The surface that this nanobody covers is a patch of short strands and loops on an SH3 domain-containing protein from Sphingomonadales. It is made mostly of small and nonpolar residues, with an acidic side chain among them and the end of the chain running along one side.

The target sequence is: MRLADRVFAPHYAAPVLMVVSRATALRAARESDSDVRTGLVPGDVFEVFELAGGNAWGKAPGCGLVGYLDETALVRASS

The starting nanobody is: QVQLVESGGGLVQAGGSLRLSCVVSGSISDYSLIGWYRQAPGKQRELVAAILSGGRLVYVDSVKGRFTISKDNAKKTVYLQMNSLKPEDTADYFCNLRDDDYYENQVWGQGTQVTVSS

This is the structural model for those sequences.
């Protein structure tokens, strides 16, 4: 069961905070032609759970949506 | 209402330096992101550098090591020191304040033009 799997899943590592550097699409899946959930604009914060295959998978806390975006549209905050 | 006024732009030769200033007026409280953005003709606006809540700094790769963002809280001013300028840095530069990582409350300045000649 999907909900039970979510409830019993191991605790995820803390997400990495990044900032959108150029307009980009938050997509439903890894494929570049998958459905667009929303557009993100420069300055938007994105909480990254995973970087893989040229994508960042994470959450846009401003709108509450989760999805995939082109990792080249993100920059990491430094100390 | 908060207002932002950018200054310090101009014409400079490649390899040169400029310092941009963004003076914040009006009442300011807890803005969580302060940043510089740029837009070249026919291109989309892009982030250049930002100061996040907690003081963490963000730079896009194309400016790392050349540009420095800073602020002076007493003067309510945000700076962008731009060194080793390249023709590719030519753009209108805009200051922006955001209250939060939510999309609702942000303020833009009018921009200041930077032109880097080869």
């Amino acid at each position: 069961m999907r909900l039970a799997d979510r409830v019993f899943a191991p605790h995820y590592a803390a997400p990495v905070l990044m900032v959108v550097s150029r307009a980009t699409a938050l997509r439903a899946a890894r494929e570049s032609d998958s459905d667009v959930r929303t557009g993100l604009v420069p300055g938007d914060v994105f909480e990254v759970f995973e970087l893989a295959g040229g994508n960042a998978w994470g959450k846009a806390p401003g709108c509450g949506l989760v999805g995939y975006l082109d990792e080249t549209a993100l920059v990491r905050a430094s100390s | 209402q908060v207002q932002l006024v950018e200054s310090g732009g101009g014409l400079v030769q490649a390899g040169g330096s400029l310092r941009l200033s963004c003076v914040v007026s009006g009442s300011i409280s807890d803005y969580s992101l302060i940043g510089w953005y740029r837009q070249a003709p026919g291109k989309q606006r892009e982030l250049v550098a930002a100061i996040l809540s907690g003081g963490r700094l963000v730079y896009v790769d194309s400016v790392k090591g050349r540009f420095t963002i800073s602020k002076d809280n007493a003067k309510k001013t945000v700076y962008l020191q731009m060194n080793s300028l390249k023709p590719e840095d030519t753009a209108d530069y805009f200051c922006n304040l955001r209250d939060d990582d939510y999309y609702e409350n942000q303020v833009w300045g009018q921009g200041t033009q930077v032109t880097v000649s080869s």

Residues are numbered sequentially along each chain, not by an antibody convention. All structures and outcomes here are computed, and no affinity has been measured.

At the start, the binder's framework lays Tyr37 against target Pro42 and Gly43, Leu47 against target Val19 and Ser21, and Val60 against target Val75. The binder's CDR2 loop covers target Leu17, Val19 and the stretch from Val75 to Ser78, while its CDR3 loop reaches target Gly43, Asp44, Gly62 and Cys63. Each trial mutates the working design, the best binder so far, and is judged against it.

The first trial is Arg98→Val, in CDR3, and predicted binding falls sharply. The arginine lies against target Gly43 and forms a salt bridge with Asp44. Valine is short and uncharged, so it cannot make such a bridge, and the variant has no reliably modelled pose. The charge pair may help to fix the binder in place. Arg98 stays.

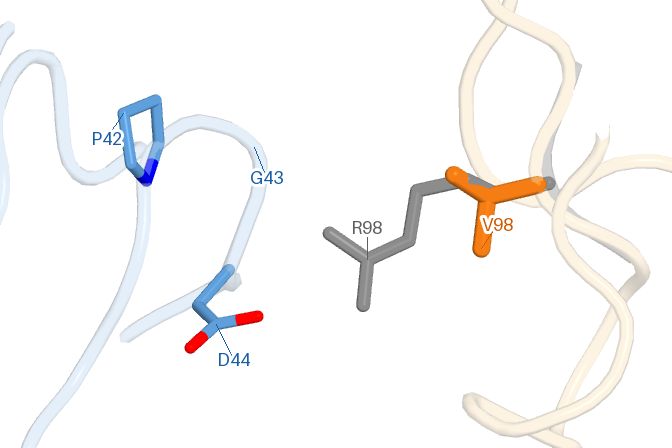
Arg98→Val, with the variant laid onto the earlier design's pose near target Pro42, Gly43 and Asp44; in the close-ups the old side chain is gray, the new one orange and the target's residues blue. Only one of the repeated predictions is pictured each time, with dashes for its possible hydrogen bonds; the text follows the consensus of the predictions, so the two can differ.

In the model, Val58→Thr in CDR2 appears to leave the binder much worse at binding the target. The valine rests on target Val19, Val75 and Ala77, whereas the threonine variant cannot be placed with confidence. The two side chains are nearly the same shape, so the likely cost is a hydroxyl group pressed against a nonpolar patch. The mutation is dropped.

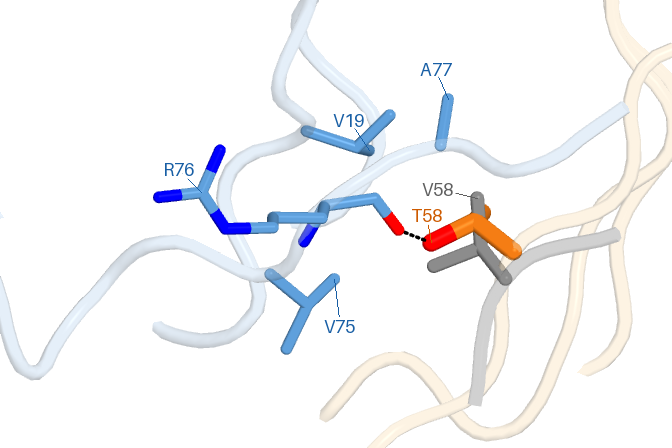
Val58→Thr beside target Val19, Val75, Arg76 and Ala77.

For Tyr103→Arg, in CDR3, the predicted effect on binding is favorable. The tyrosine leans on target Gly62 and Cys63. The arginine takes other partners, hydrogen bonding to the backbone of target Gly39, packing along Val41 and forming a salt bridge with Asp44. A long chain with a positive tip seems well suited to a site that offers both nonpolar surface and oxygen atoms. This variant becomes the working design.

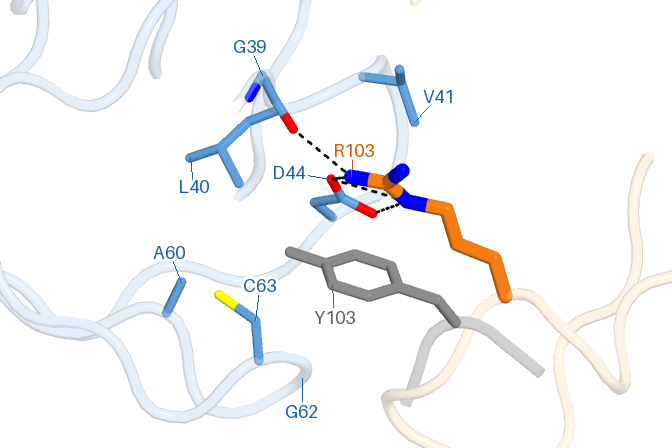
Tyr103→Arg among target Gly39, Val41, Asp44, Gly62 and Cys63.

Leu52→Thr, in CDR2, is expected to destabilize the complex. Leucine covers target Leu17 and Val19, but the shorter, more polar threonine only grazes Val19 and Ala77. Elsewhere the binder's Arg56 loses a hydrogen bond to the backbone of target Ala77, and its Leu33 gains contact with target Gly43. The lost nonpolar cover probably outweighs that gain, and Leu52 is retained.

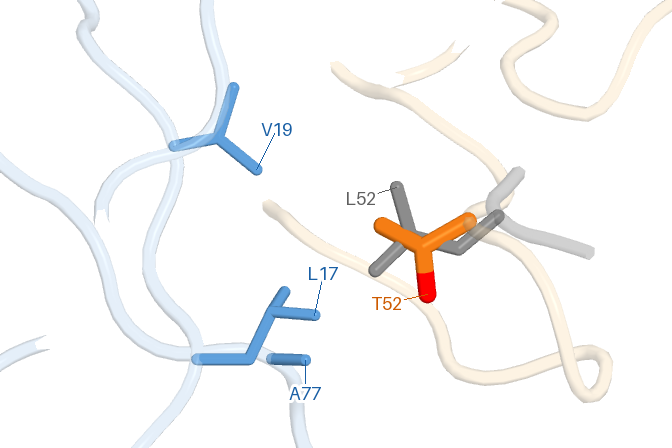
Leu52→Thr near target Leu17, Val19 and Ala77.

With Arg56→Tyr + Val58→Ile, both in CDR2, predicted binding drops steeply. Arg56 hydrogen bonds to the backbone of target Ala77 and Ser78, while tyrosine only packs against Ala77 and Ser79. Isoleucine keeps the valine's partners and adds target Arg76. Lost hydrogen bonds, crowding at position 58, or both could be responsible. Neither mutation is kept.

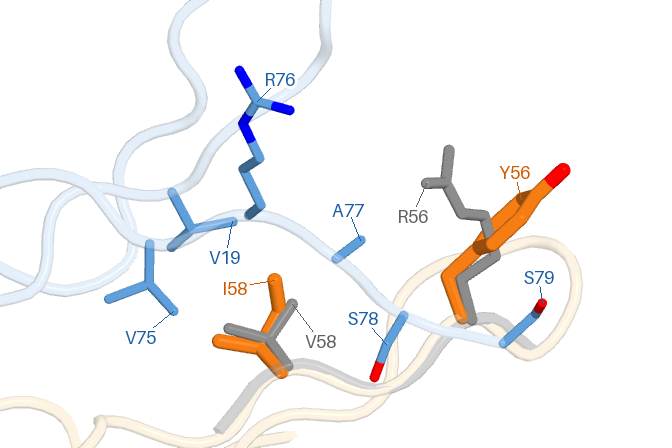
Arg56→Tyr + Val58→Ile with target Val19 and the stretch from Val75 to Ser79.

The pair Arg56→Glu + Arg98→Lys appears in the model to make a far poorer binder. Glutamate still touches target Ala77 but cannot donate the arginine's hydrogen bonds. Lysine lies on target Gly43 without the hydrogen bond to its backbone or the salt bridge to Asp44, and the binder's Arg103 slips off target Val41. Polar contacts fail in both loops, so the cost cannot be assigned to one mutation. Both are discarded.

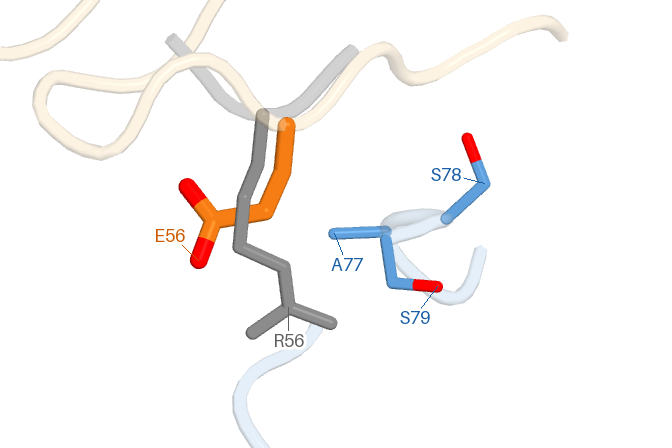
Arg56→Glu beside target Ala77, Ser78 and Ser79.

The computed effect of Val58→Ala is favorable for binding. Alanine gives up target Val19 and Val75 and touches only Ala77, but its neighbors gain: the binder's Leu52 now packs on target Ala77, and Arg56 on target Ser78. A smaller side chain that remains nonpolar may let CDR2 settle closer, a reading that also fits the threonine and isoleucine variants. Ala58 joins Arg103 in the working design.

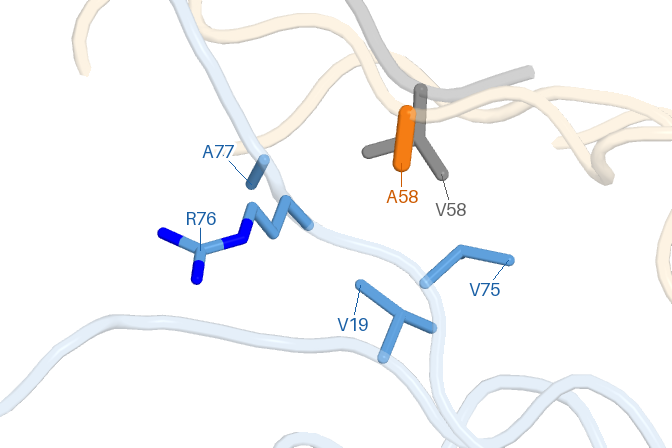
Val58→Ala beside target Val19, Val75, Arg76 and Ala77.

Ser32→Phe, in CDR1, leaves the predicted stability of the complex about the same. Serine has no lasting contact with the target, whereas the phenyl ring reaches target Val45, and the binder's Asp101 comes to rest on target Gly62. These added contacts bring no clear benefit, for reasons the structure does not reveal. The working design keeps serine.

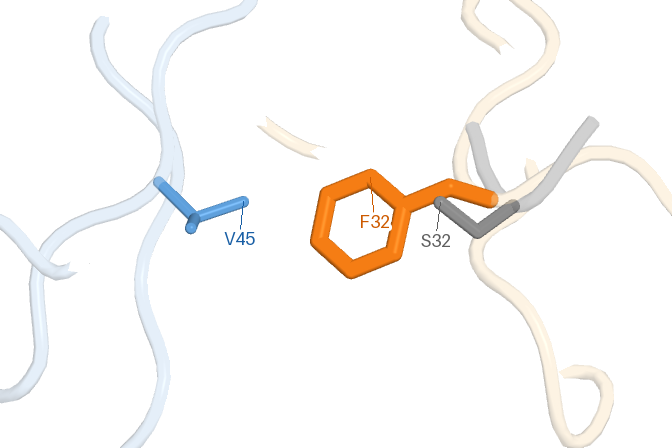
Ser32→Phe near target Val45.

After Asp101→Glu, in CDR3, predicted binding stays put. Both side chains only brush target Pro61 and Gly62. The mutation preserves the charge and adds a methylene group at a loosely held edge, which presumably gives it little to alter. It is not carried forward from this trial.

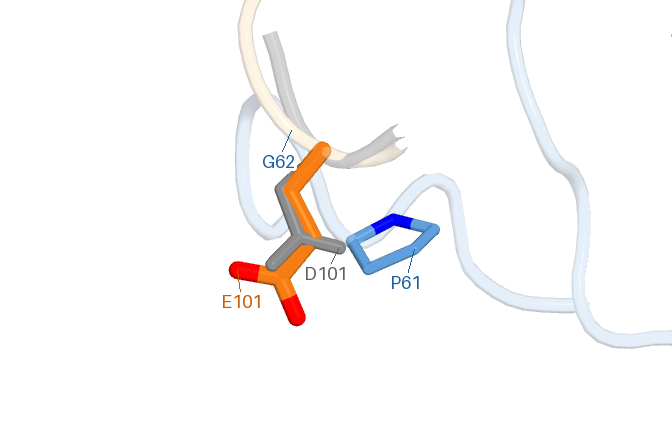
Asp101→Glu near target Pro61 and Gly62.

In the model, Leu57→Tyr + Tyr59→Glu leaves the binder much worse at binding. Position 57 keeps its main-chain hydrogen bond with target Ser78, and position 59 scarcely meets target Val75 with either side chain. Between them, however, the binder's Ala58 loses its contact with target Ala77. The mutations may disturb how this part of CDR2 sits, though their effects cannot be separated. Both are dropped.

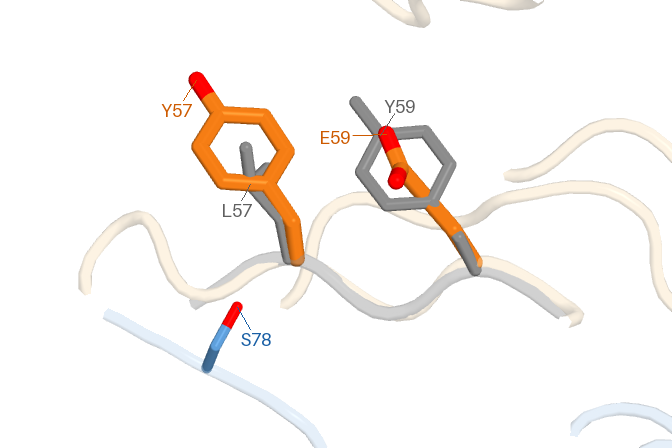
Leu57→Tyr + Tyr59→Glu, shown with target Ser78.

For Leu33→Asp, in CDR1, the predicted effect is neutral. Leucine lightly touches target Gly43 and Val45, and aspartate only Val45. The binder's Ala58 gains target Val19 and its Arg98 gains a hydrogen bond to the backbone of target Pro42, while Leu52 loses target Ala77. Position 33 seems peripheral enough here to tolerate a charge. Leucine remains.

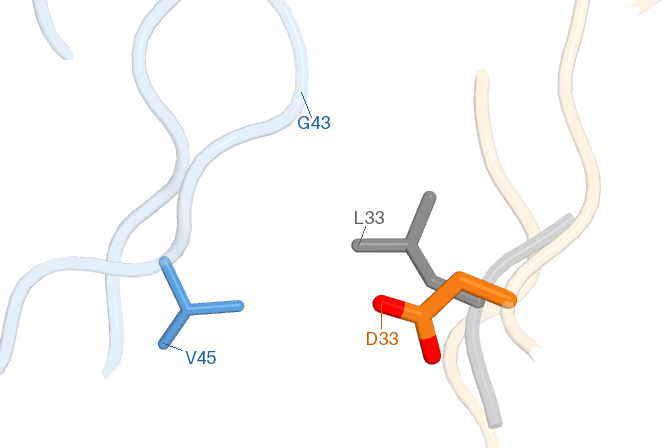
Leu33→Asp near target Gly43 and Val45.

Arg98→Gly is predicted to destabilize the complex severely. Removing the side chain removes its salt bridge with target Asp44 and leaves the position without stable contact, and the binder's Arg56 also comes away from target Ala77. Arg103 evidently cannot make up the loss, although it pairs with the same aspartate in the working design. Arg98 is kept.

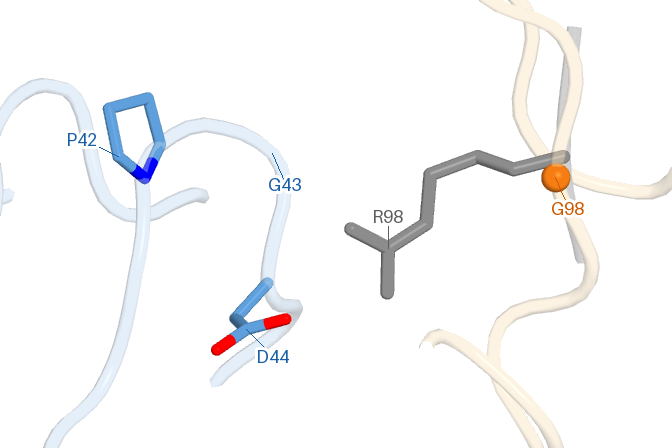
Arg98→Gly beside target Pro42, Gly43 and Asp44.

With Leu57→Val + Arg98→Lys, computed binding goes down by a wide margin. Valine preserves the main-chain bond to target Ser78. Lysine, though positive, forms no salt bridge and merely skims target Pro42, Gly43 and Asp44. It is the likelier culprit, since it lacks the reach and broad hydrogen-bonding face of arginine, but a contribution from valine is not excluded. The pair is set aside.

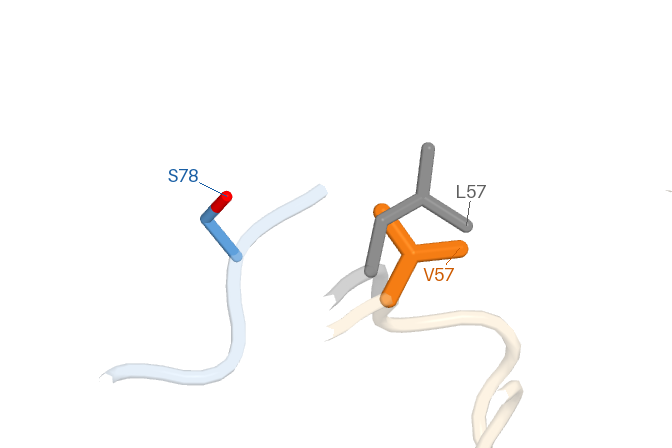
Leu57→Val beside target Ser78.

Leu57→Lys + Arg103→Ser appears in the model to weaken binding. Again the main-chain bond from position 57 to target Ser78 survives. Serine, however, loses the arginine's hold on target Gly39, Val41 and Asp44, while the binder's Arg98 picks up contact with target Gly43. The contacts point toward position 103, although this trial does not isolate it. The working design is unchanged.

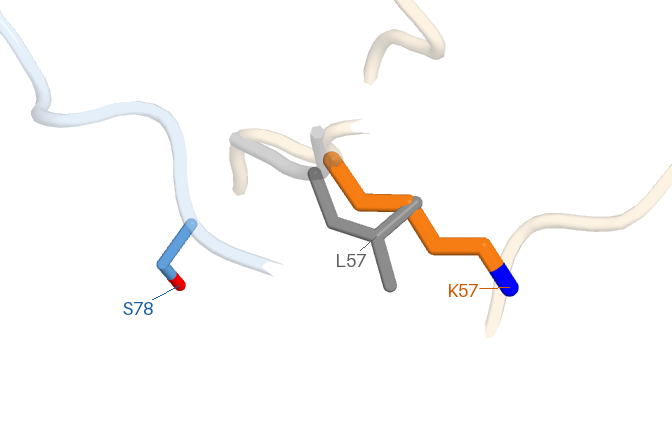
Leu57→Lys beside target Ser78.

The predicted effect of Asp99→Leu + Asp101→Glu, both in CDR3, is favorable. Position 99 has no steady contact with the target before or after, but Glu101 now packs against target Pro61 and Gly62. The binder's Arg98 gains contact with target Gly43 and a hydrogen bond to the backbone of Pro42, and its Leu33 meets target Val19. Since Asp101→Glu alone is neutral, Leu99 probably matters, perhaps by reshaping the loop or removing a negative charge next to Arg98. Both mutations enter the working design.

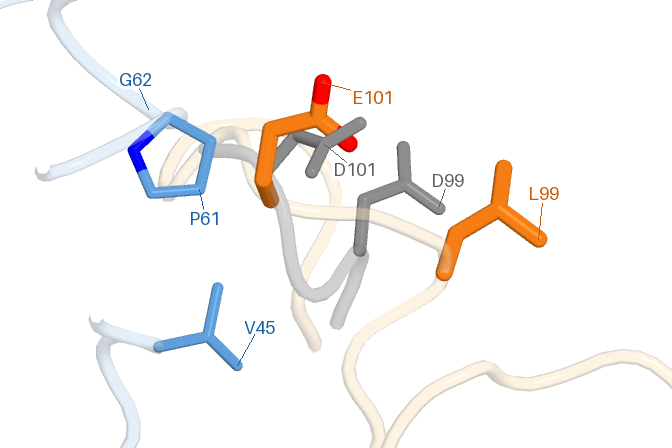
Asp99→Leu + Asp101→Glu with target Val45, Pro61 and Gly62.

The reversal Glu101→Asp leaves the modelled complex about as stable as before. Aspartate keeps target Pro61 and gives up Gly62, which the binder's Tyr102 now touches. This variant has Leu99 without Glu101, so it supports crediting the preceding gain mainly to the leucine, acting indirectly. The working design retains glutamate.

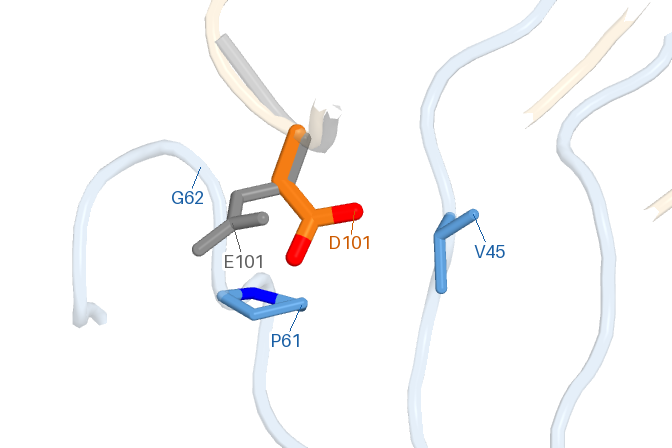
Glu101→Asp with target Val45, Pro61 and Gly62.

When Arg98→Gly is made in this working design, predicted binding falls sharply. Here the arginine hydrogen bonds to the backbone of target Pro42 and Gly43, packs against Gly43 and Asp44, and forms its salt bridge with Asp44. With glycine, the model finds no dependable placement for the binder. The revised CDR3 seems to rely on Arg98 as the earlier one does, and the arginine stays.

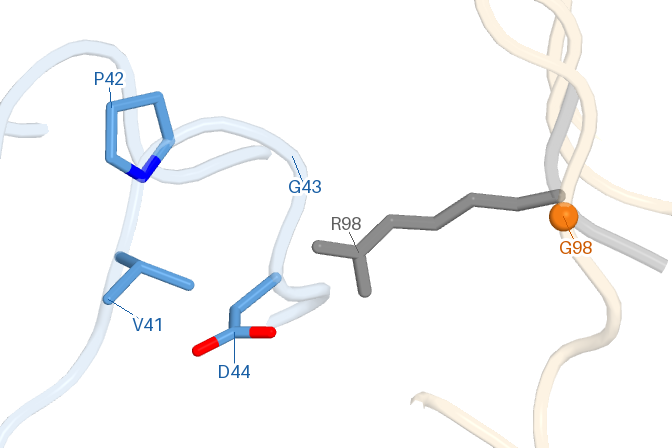
Arg98→Gly beside target Val41, Pro42, Gly43 and Asp44.

In the model, Leu57→Ile leaves the binder no better or worse at binding. The hydrogen bond with target Ser78 persists, as it belongs to the main chain. A similar nonpolar side chain is therefore tolerated, which hints that valine is the lesser problem in Leu57→Val + Arg98→Lys. Leucine is retained.

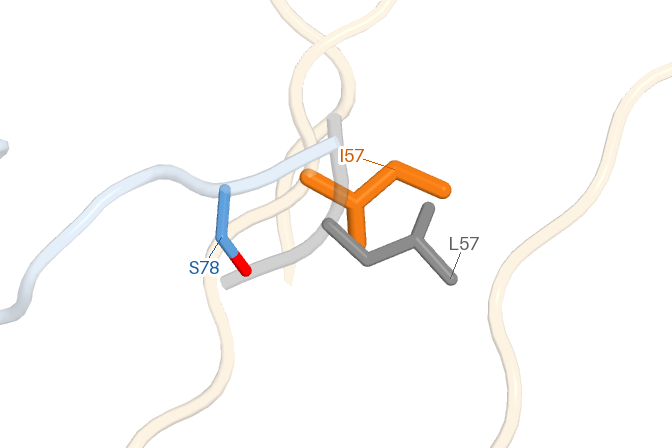
Leu57→Ile beside target Ser78.

For Arg103→Ser on its own, the computed effect on binding is unfavorable. The hydrogen bond to target Gly39, the packing on Val41 and the salt bridge with Asp44 all disappear, and serine makes no lasting contact in their place. This loss could by itself account for the outcome of Leu57→Lys + Arg103→Ser. Arg103 stays.

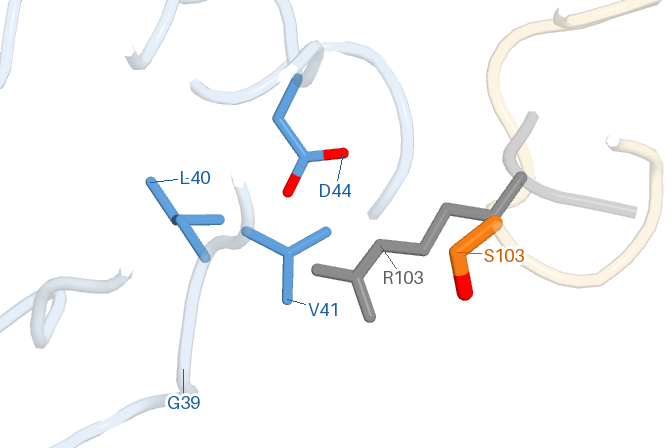
Arg103→Ser near target Gly39, Leu40, Val41 and Asp44.

The best design overall carries Val58→Ala + Asp99→Leu + Asp101→Glu + Tyr103→Arg. It is predicted to bind far better than the starting nanobody, and its interface is modelled with confidence.

Its sequence is: QVQLVESGGGLVQAGGSLRLSCVVSGSISDYSLIGWYRQAPGKQRELVAAILSGGRLAYVDSVKGRFTISKDNAKKTVYLQMNSLKPEDTADYFCNLRLDEYRENQVWGQGTQVTVSS

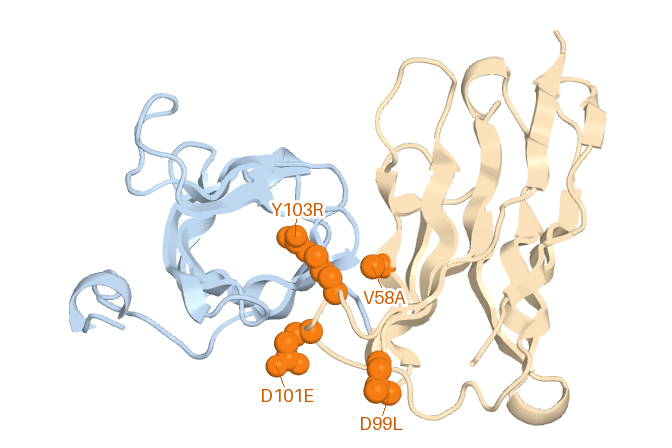
The whole final complex, with the target pale blue, the binder pale orange and the side chains that differ from the start shown as orange spheres.

On this target, the predictions favor above all a pair of arginines directed at Asp44 and the backbone leading up to it. The binder's Arg98 appears the more critical, since every variant without it fares far worse, including those with lysine, although lysine is only tested alongside other mutations. Arg103 adds a further salt bridge and reaches target Gly39 and Val41, and is preferred to both tyrosine and serine. Leucine is favored over aspartate at binder position 99, even without direct contact.

Over target Val19, Val75 and Ala77, the predictions favor nonpolar side chains of fitting size: leucine at binder position 52 and alanine at 58. Threonine is best avoided at either, and extra bulk at 58 is suspect. Arg56 is worth keeping next to target Ala77 and Ser78, though its replacements are never tested alone. Position 57 bonds to target Ser78 through its main chain and accepts leucine or isoleucine, while Leu57→Tyr + Tyr59→Glu is a combination to avoid. The framework's Tyr37, Leu47 and Val60 complete the interface but are not varied. Binder positions 32, 33 and 101 tolerate the single substitutions tried, and a new contact at these edges does not by itself improve predicted binding.